Side-chain changes in a nanobody designed against an ABC transporter protein

The target is an ABC-2 type transport system ATP-binding protein from Lewinellaceae, or possibly one domain of it: MVVRNLTRSFGTMPVLRGVDLDLPAGTVHGIVGHNGAGKTTLFRCLAGLLDCRGDIQPRPAEVRTRIGFLPTDPSFPSYVTGWEYLKLCCAARQLPTEDFADQNLFDLPLDRYAEDYSTGMKKKLALFGLLVQQNDLYLLDEPFNGVDIQSNLLMQALLRRLRERGKTVLLSSHVFAGLRENCDAISVLRDGRIERTVSPDAYDSLEKELRDYVVGARLDRLRID

The starting binder is a nanobody of 122 residues: QVQLVETGGGLVQAGGSLRLSCAASGNIFSINNYGWYRQAPGKQRELVAAINVAGGAFYADSVQGRFTISRDNAKNAVYLQMNSLTPEDTAVYFCNANNLDIDTGLLVDEYWGQGTQVTVSS

Modelled complex:
Amino acid sequence: MVVRNLTRSFGTMPVLRGVDLDLPAGTVHGIVGHNGAGKTTLFRCLAGLLDCRGDIQPRPAEVRTRIGFLPTDPSFPSYVTGWEYLKLCCAARQLPTEDFADQNLFDLPLDRYAEDYSTGMKKKLALFGLLVQQNDLYLLDEPFNGVDIQSNLLMQALLRRLRERGKTVLLSSHVFAGLRENCDAISVLRDGRIERTVSPDAYDSLEKELRDYVVGARLDRLRID
Amino acid sequence: QVQLVETGGGLVQAGGSLRLSCAASGNIFSINNYGWYRQAPGKQRELVAAINVAGGAFYADSVQGRFTISRDNAKNAVYLQMNSLTPEDTAVYFCNANNLDIDTGLLVDEYWGQGTQVTVSS
Repeated sequence: MVVRNLTRSFGTMPVLRGVDLDLPAGTVHGIVGHNGAGKTTLFRCLAGLLDCRGDIQPRPAEVRTRIGFLPTDPSFPSYVTGWEYLKLCCAARQLPTEDFADQNLFDLPLDRYAEDYSTGMKKKLALFGLLVQQNDLYLLDEPFNGVDIQSNLLMQALLRRLRERGKTVLLSSHVFAGLRENCDAISVLRDGRIERTVSPDAYDSLEKELRDYVVGARLDRLRID
Repeated sequence: QVQLVETGGGLVQAGGSLRLSCAASGNIFSINNYGWYRQAPGKQRELVAAINVAGGAFYADSVQGRFTISRDNAKNAVYLQMNSLTPEDTAVYFCNANNLDIDTGLLVDEYWGQGTQVTVSS
């Protein structure tokens, strides 16, 4: 996927201000940025869920049924079990319903209502729904946030498996450390633009730079005697 | 705001058929999904059938092959054709509408009808 000069505003408030991004097929790519930097808006534009200006190739409208989007806080209808949610995900793509018991990687209580799941369980169910939909591109917005350590390890293993299967993944985080172990490249999103993109040989220097900028500037304002 | 009104409930003999109708009104352009749920006395409400904007349908295992959900976008109506009814299908049936975008996992609004009684006698 190739993105050029992508812009989006909400009324008079610009959010994306000319995003350029190269997302090679079969890779895992990270977007790091603070909350409010435009990560979710970017992902919704790439998923074809928000109108935007600029050029996205392939066009999201042409490949929408091959794109899976994991929001930060997934929601579920009332009185719908985990099983029923997965079957709804299949129906939305006109795929046959299957017995998902053998595919329950996260050991979710699929016969319980999804609305009663914990935050981490809701993310795992939503991600499971994307897997049963057979996508080519996965857009994961803050996938590790609010999830326990054991489930984050399983999600990291899943990212490696998706790469091995030739799937393309774009994931976001406001924390660089959450991305560095999983990504083939990391882009810094700031003020609605990709400031730069780095490969693994530059991860240590970039992480140090981001840490020193945030910590140094804020602590310099404190008066500690 | 969306309002949902169910009709077509009643008393039917085992092996018989009923057709439930749900008329939707108000701000319906945001609705992505319609569903039929049921609640028998002393039981939890359960999903029976659902249909999305593209016509993709879901059925609970207990009704698969006997019930058919359909929608008429021109009339803003959703139907549940219920065939081969058994006493175990006796319940209050509720129409549901929601704006869940399954591709984003975002749900903002969910609406319910008042329900219609279906009673299947032996």

Residues are numbered sequentially along each chain, not by an antibody scheme. Every structure and binding effect described here is computed rather than measured.

The site combines a target loop around Ser75 to Val80, a helix spanning Glu84 to Arg93, and a hydrophobic patch formed by Leu49, Phe69 and Pro71. The binder's CDR3, its third complementarity-determining loop, touches all three. Its CDR2 rests on the helix, while its framework meets target Tyr79, Val80, Glu84, Lys87 and Tyr113. Each trial modifies the running best, initially the starting binder.

Trial 1 makes two CDR3 replacements, Leu100Phe and Ile102Phe. In this variant, the predicted bond with the target is stronger than in the running best. Binder Phe100 keeps the contact with target Pro77 and adds Tyr85, while binder Phe102 covers the same helix residues as isoleucine: Tyr85, Leu88, Cys89 and Ala92. Binder Leu107 also gains a backbone hydrogen bond to target Ser75. The rings may fill this hydrophobic surface better, though neither can be credited alone. Both are carried forward.

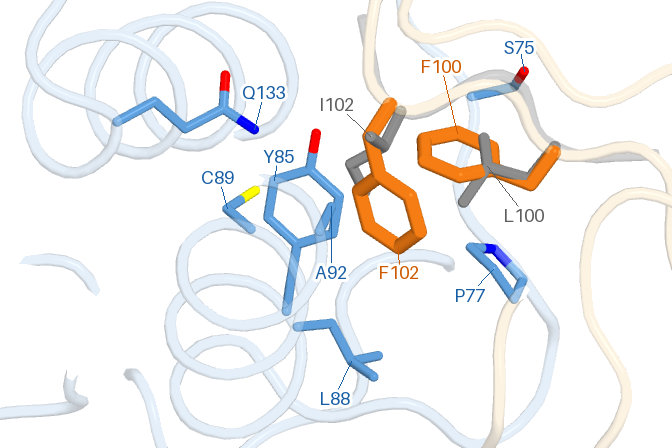
Leu100Phe and Ile102Phe are shown near target Pro77, Tyr85 and Leu88, with old side chains gray, new ones orange and target residues blue. The close-ups each come from a single predicted structure, whose polar contacts are dashed; the text follows the consensus of the predictions, so the two can differ.

In trial 2, the binder bearing Phe102Val is predicted to stick worse than the running best. Valine retains target Cys89 but loses Tyr85, Leu88 and Ala92, suggesting that it is too small to span this helix face. Phenylalanine stays.

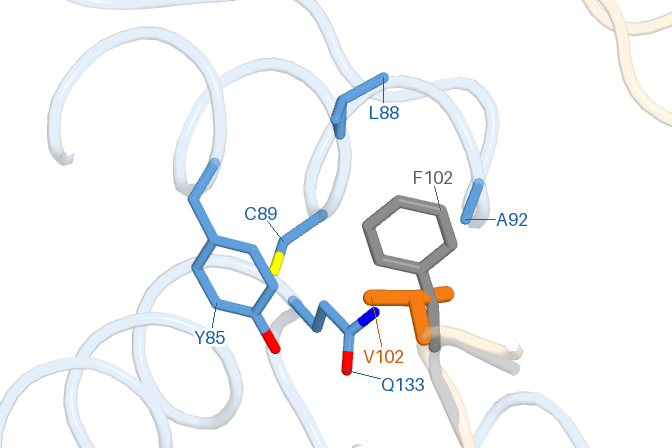
Phe102Val is shown with target Tyr85, Leu88, Cys89 and Ala92.

For trial 3, consider Asp101Met with Leu106Asn, both in CDR3. Computed affinity is neither appreciably raised nor lowered. Methionine exchanges a salt bridge to target Arg64 for contact with Leu49, while the polar asparagine only grazes target Pro71, where leucine rests. The effects may be small or may cancel, and neither replacement is kept.

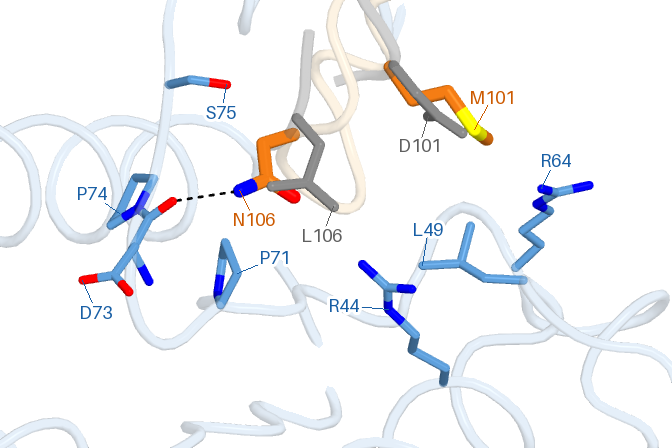
Asp101Met and Leu106Asn are shown with target Leu49, Arg64 and Pro71.

With Phe102Ile and Asp103Glu applied in trial 4, binding is expected to be roughly maintained. Isoleucine loses target Leu88 but holds Tyr85, Cys89 and Ala92, a broader reach than valine's. Glutamate preserves the salt bridge to target Arg93, although binder Asp101 loses its own to target Arg64. The running best stands.

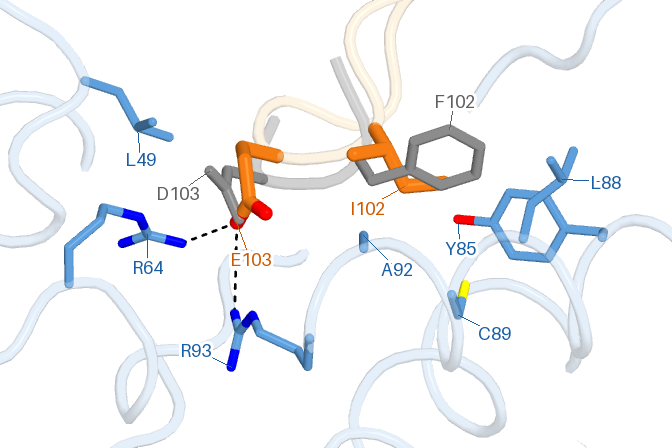
Phe102Ile and Asp103Glu are shown with target Tyr85, Leu88 and Arg93.

Next to the running best, trial 5's Gly105Glu and Leu107Val variant is predicted to bind worse. Glutamate keeps the backbone hydrogen bond to target Ser75, hydrogen-bonds to Tyr85 and lies against Tyr85, Ala126 and Leu130. Valine loses leucine's backbone bond to target Ser75. That loss, or the cost of placing a charge among nonpolar groups, may outweigh the new contacts. Both are dropped.

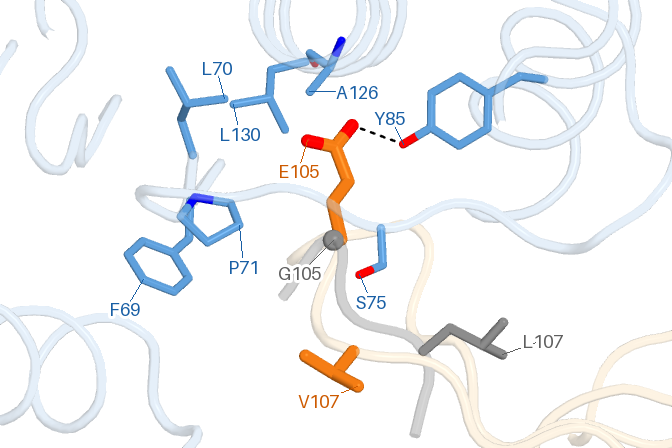
Gly105Glu and Leu107Val are shown with target Ser75, Tyr85, Ala126 and Leu130.

When it comes to Glu110Asn in trial 6, modelled binding gets worse. This CDR3 glutamate hydrogen-bonds to both the backbone and the side chain of target Ser78. Asparagine, shorter and uncharged, hardly reaches that serine, so the missing bonds probably explain the decline. Glutamate stays.

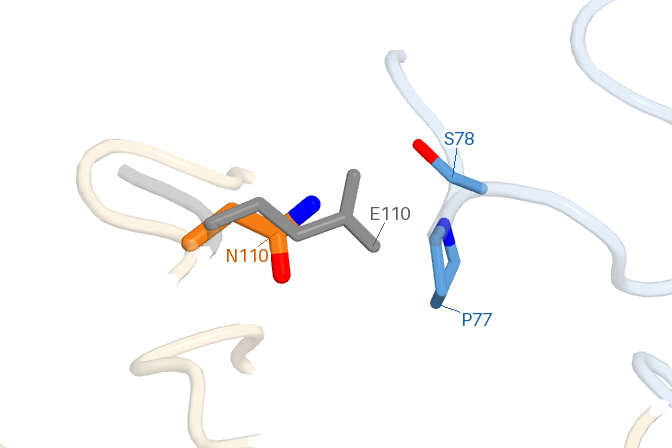
Glu110Asn is shown with target Pro77 and Ser78.

Trial 7 combines Phe102Leu, Asp103Glu and Leu106Tyr, and the predicted bond is weaker than in the running best. The new leucine loses target Cys89 and Ala92, glutamate pairs with target Arg64 instead of Arg93, and tyrosine remains on target Pro71. Binder Leu47 and Phe58 also leave target Glu84. Thinner coverage of the helix is a plausible cause, but no single replacement can be blamed, and none is kept.

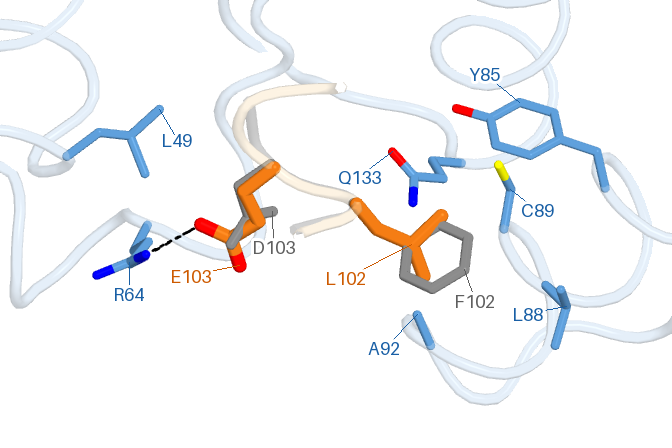
Phe102Leu and Asp103Glu are shown with target Arg64, Tyr85, Cys89 and Ala92.

In trial 8, the binder bearing Thr104Leu and Leu106Met is predicted to stick about as well as the running best. Binder Leu104 keeps target Leu49 but trades Phe69 for Arg64, while methionine spreads across target Leu49, Phe69 and Pro71. The patch remains covered, which may explain the tie. The pair is set aside.

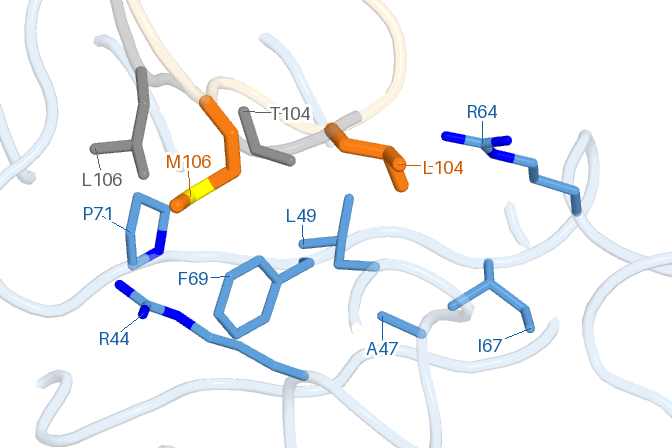
Thr104Leu and Leu106Met are shown with target Leu49, Arg64, Phe69 and Pro71.

For trial 9, consider Phe58Tyr in CDR2. Computed affinity is essentially unchanged. The ring still lies on target Lys87 and Leu88 but leaves Glu84, and binder Tyr37 picks up target Val80. The added hydroxyl brings no evident benefit, so phenylalanine stays.

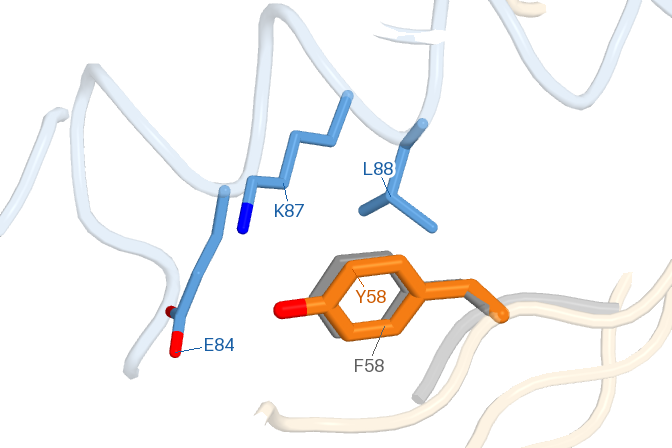
Phe58Tyr is shown with target Glu84, Lys87 and Leu88.

With Asn52Glu, Phe58Gly and Glu110Asp applied in trial 10, predicted binding is greatly reduced. Glycine gives up the ring's packing against the target helix, and aspartate loses the hydrogen bonds to target Ser78 despite keeping the charge, suggesting that length matters. New contacts from binder Glu52, Tyr37, Ala50 and Tyr59 to target Ala92, Val80, Leu88 and Lys87, respectively, do not compensate. All three replacements are dropped.

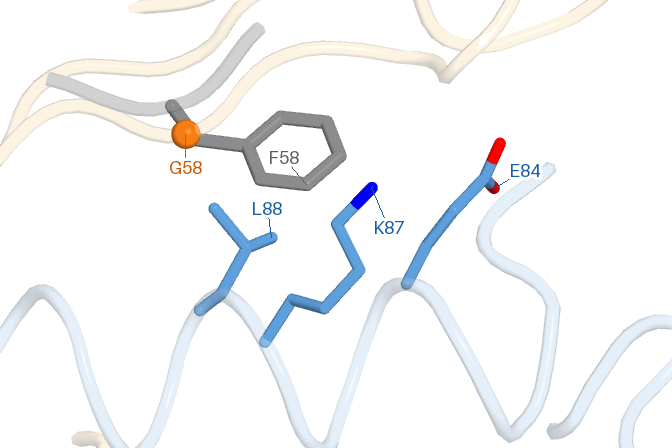
Phe58Gly is shown with target Glu84, Lys87 and Leu88.

Next to the running best, trial 11's Phe100Leu and Leu107Ile variant is expected to bind worse. Binder Leu100 holds target Pro77 but loses Tyr85. Isoleucine keeps the backbone bond to target Ser75 and adds Phe76, and binder Tyr37 gains target Val80. These mixed changes do not clearly explain the decline. Neither replacement is kept.

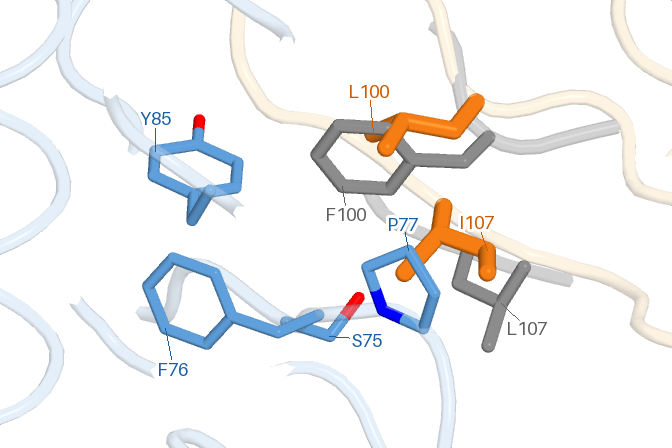
Phe100Leu and Leu107Ile are shown with target Ser75, Phe76, Pro77 and Tyr85.

When it comes to Phe58Thr and Thr104Pro in trial 12, modelled binding stays about where it is. Binder Thr58 still meets target Lys87 and Leu88, so a ring seems dispensable there. Proline gives up close contact with target Leu49 and Phe69, but binder Leu106 reaches that leucine instead, perhaps compensating. The running best stands.

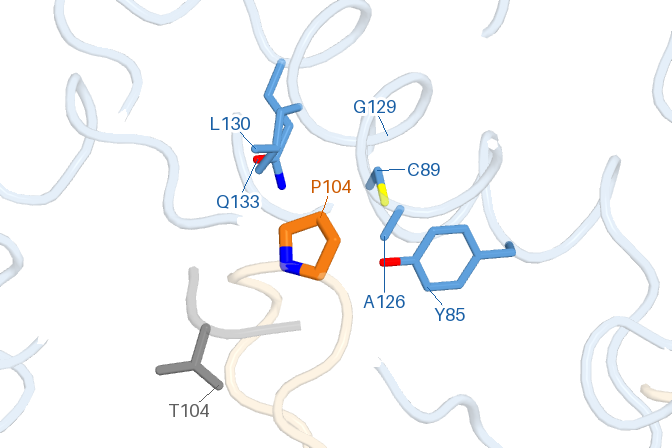
Thr104Pro is shown with target Tyr85, Leu130 and Gln133, the old binder laid onto the new pose.

In trial 13's Asp103Gly variant, the predicted bond is stronger than in the running best. The salt bridge to target Arg93 disappears, and the glycine backbone instead hydrogen-bonds to the backbone of Phe69, on a target strand. Binder Tyr37 also gains target Val80. Glycine permits backbone angles that other residues disfavor, which may let the loop settle against the strand, and salt bridges often contribute little when water competes. The replacement is carried forward.

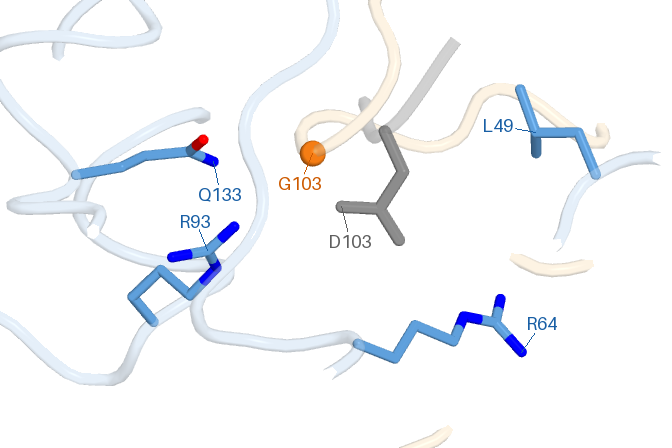
Asp103Gly is shown with target Leu49, Arg64, Arg93 and Gln133.

In trial 14, the binder bearing Asn52Thr, Thr104Ala and Leu106Ile is predicted to stick better than the running best. In CDR2, Thr52 settles against target Ala92, which asparagine only brushes, and binder Ala54 gains a backbone hydrogen bond to target Gln94. Binder Ala104 keeps target Leu49 and Phe69, and binder Ile106 keeps target Phe69 and Pro71. The new contacts lie in CDR2, but the replacements' separate contributions are unknown. All three are carried forward.

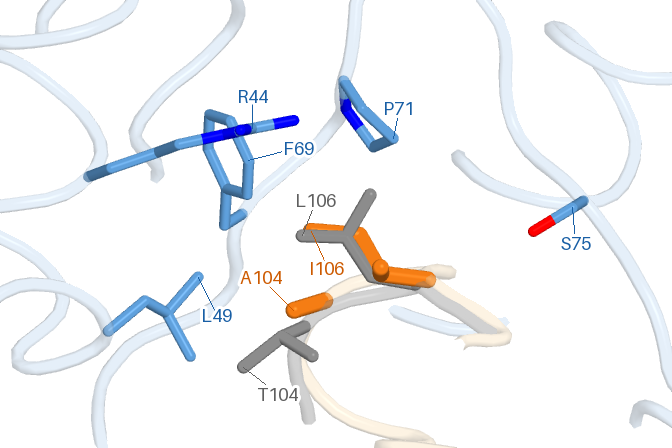
Thr104Ala and Leu106Ile are shown with target Leu49, Phe69 and Pro71.

For trial 15, consider Gly56Val, Phe100Ile and Gly105Lys. Computed affinity is lowered. Valine gains packing against target Ala91 and Gln94, isoleucine loses target Tyr85, and lysine meets target Pro71, Tyr85 and Leu130 while hydrogen-bonding to Gln133. However, both CDR2 contacts gained in trial 14 vanish, and binder Phe102 loses target Cys89. Side chains in place of the glycines may push their neighbors out of position. None is kept.

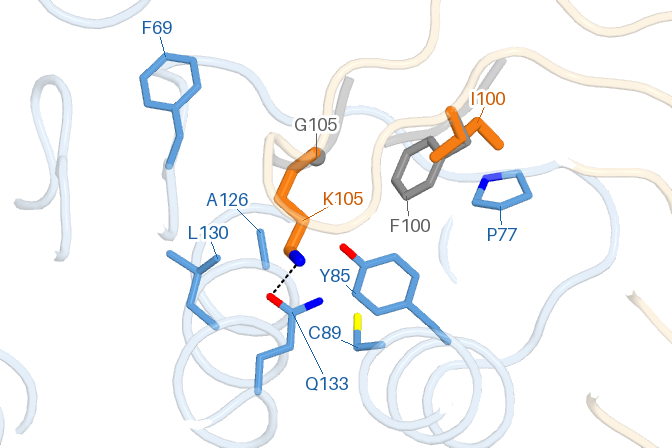
Gly105Lys and Phe100Ile are shown with target Pro77, Tyr85, Leu130 and Gln133.

With Phe102Lys, Ala104Trp and Glu110Tyr applied in trial 16, predicted binding is sharply reduced. Lysine leaves the hydrophobic helix face and sits near the like charge of target Arg64. Tryptophan only skims the target, tyrosine trades the bonds to target Ser78 for contact with Pro77, and binder Gly103 loses its backbone bond to target Phe69. Any of these could contribute, and the set is dropped.

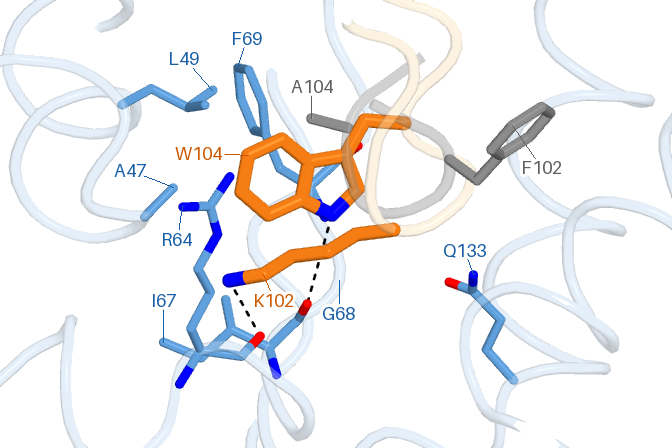
Phe102Lys and Ala104Trp are shown with target Leu49, Arg64 and Phe69.

Next to the running best, trial 17's Phe100Ile variant is predicted to bind about equally well. Isoleucine keeps target Pro77 and loses Tyr85, while binder Leu107 gains packing against target Ser75. The ring's extra contact therefore seems optional, which points toward the glycine replacements as the problem in trial 15. Phenylalanine stays.

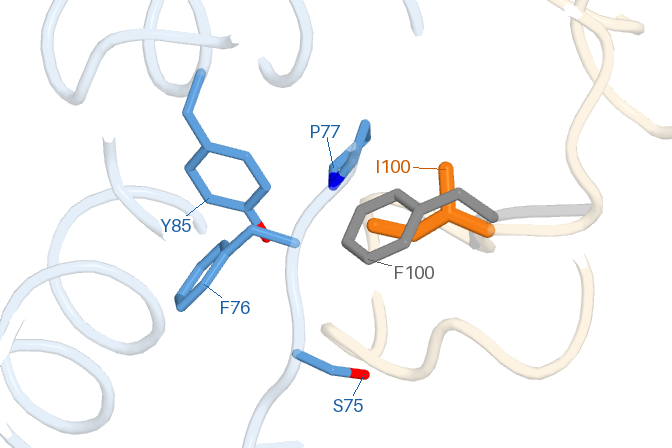
Phe100Ile is shown with target Ser75, Pro77 and Tyr85.

The best design overall comes from trial 14 and carries Asn52Thr, Leu100Phe, Ile102Phe, Asp103Gly, Thr104Ala and Leu106Ile. It is predicted to bind far better than the starting binder, and its interface is modelled with confidence.

Its sequence is: QVQLVETGGGLVQAGGSLRLSCAASGNIFSINNYGWYRQAPGKQRELVAAITVAGGAFYADSVQGRFTISRDNAKNAVYLQMNSLTPEDTAVYFCNANNFDFGAGILVDEYWGQGTQVTVSS

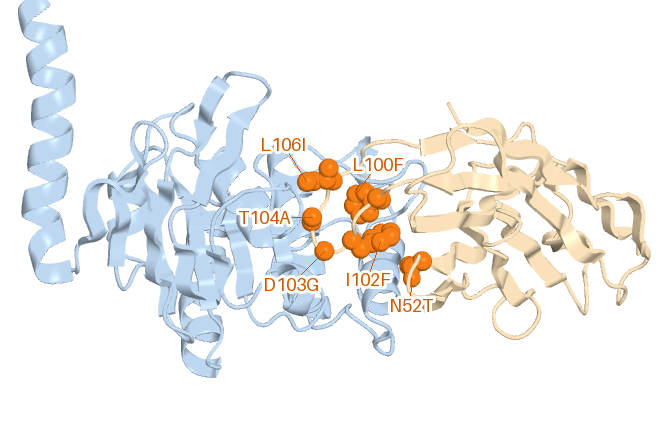
The final complex is shown with the target pale blue, the binder pale orange and the side chains that differ from the start as orange spheres.

The predictions favor a binder that covers the target helix with nonpolar groups and hydrogen-bonds to the nearby loop and strand. Binder position 102 suits phenylalanine, and apparently isoleucine, against target Tyr85, Cys89 and Ala92. Either also serves at 100, over target Pro77. Position 58 needs enough side chain to reach target Lys87 and Leu88, as phenylalanine, tyrosine and threonine do. Binder Thr52, Ala104 and Ile106 are favored as a group, although 104 and 106 tolerate variety. The framework contacts persist, but their importance is untested.

For hydrogen bonding, the predictions favor binder Gly103 against the backbone of target Phe69, binder Gly105 and Leu107 against target Ser75, and a full-length glutamate at 110 reaching target Ser78. They disfavor valine at 102 and asparagine at 110. On the less direct evidence of combined replacements, they also disfavor lysine at 102, long charged side chains at 105, tryptophan at 104, aspartate or tyrosine at 110, and glycine at 58.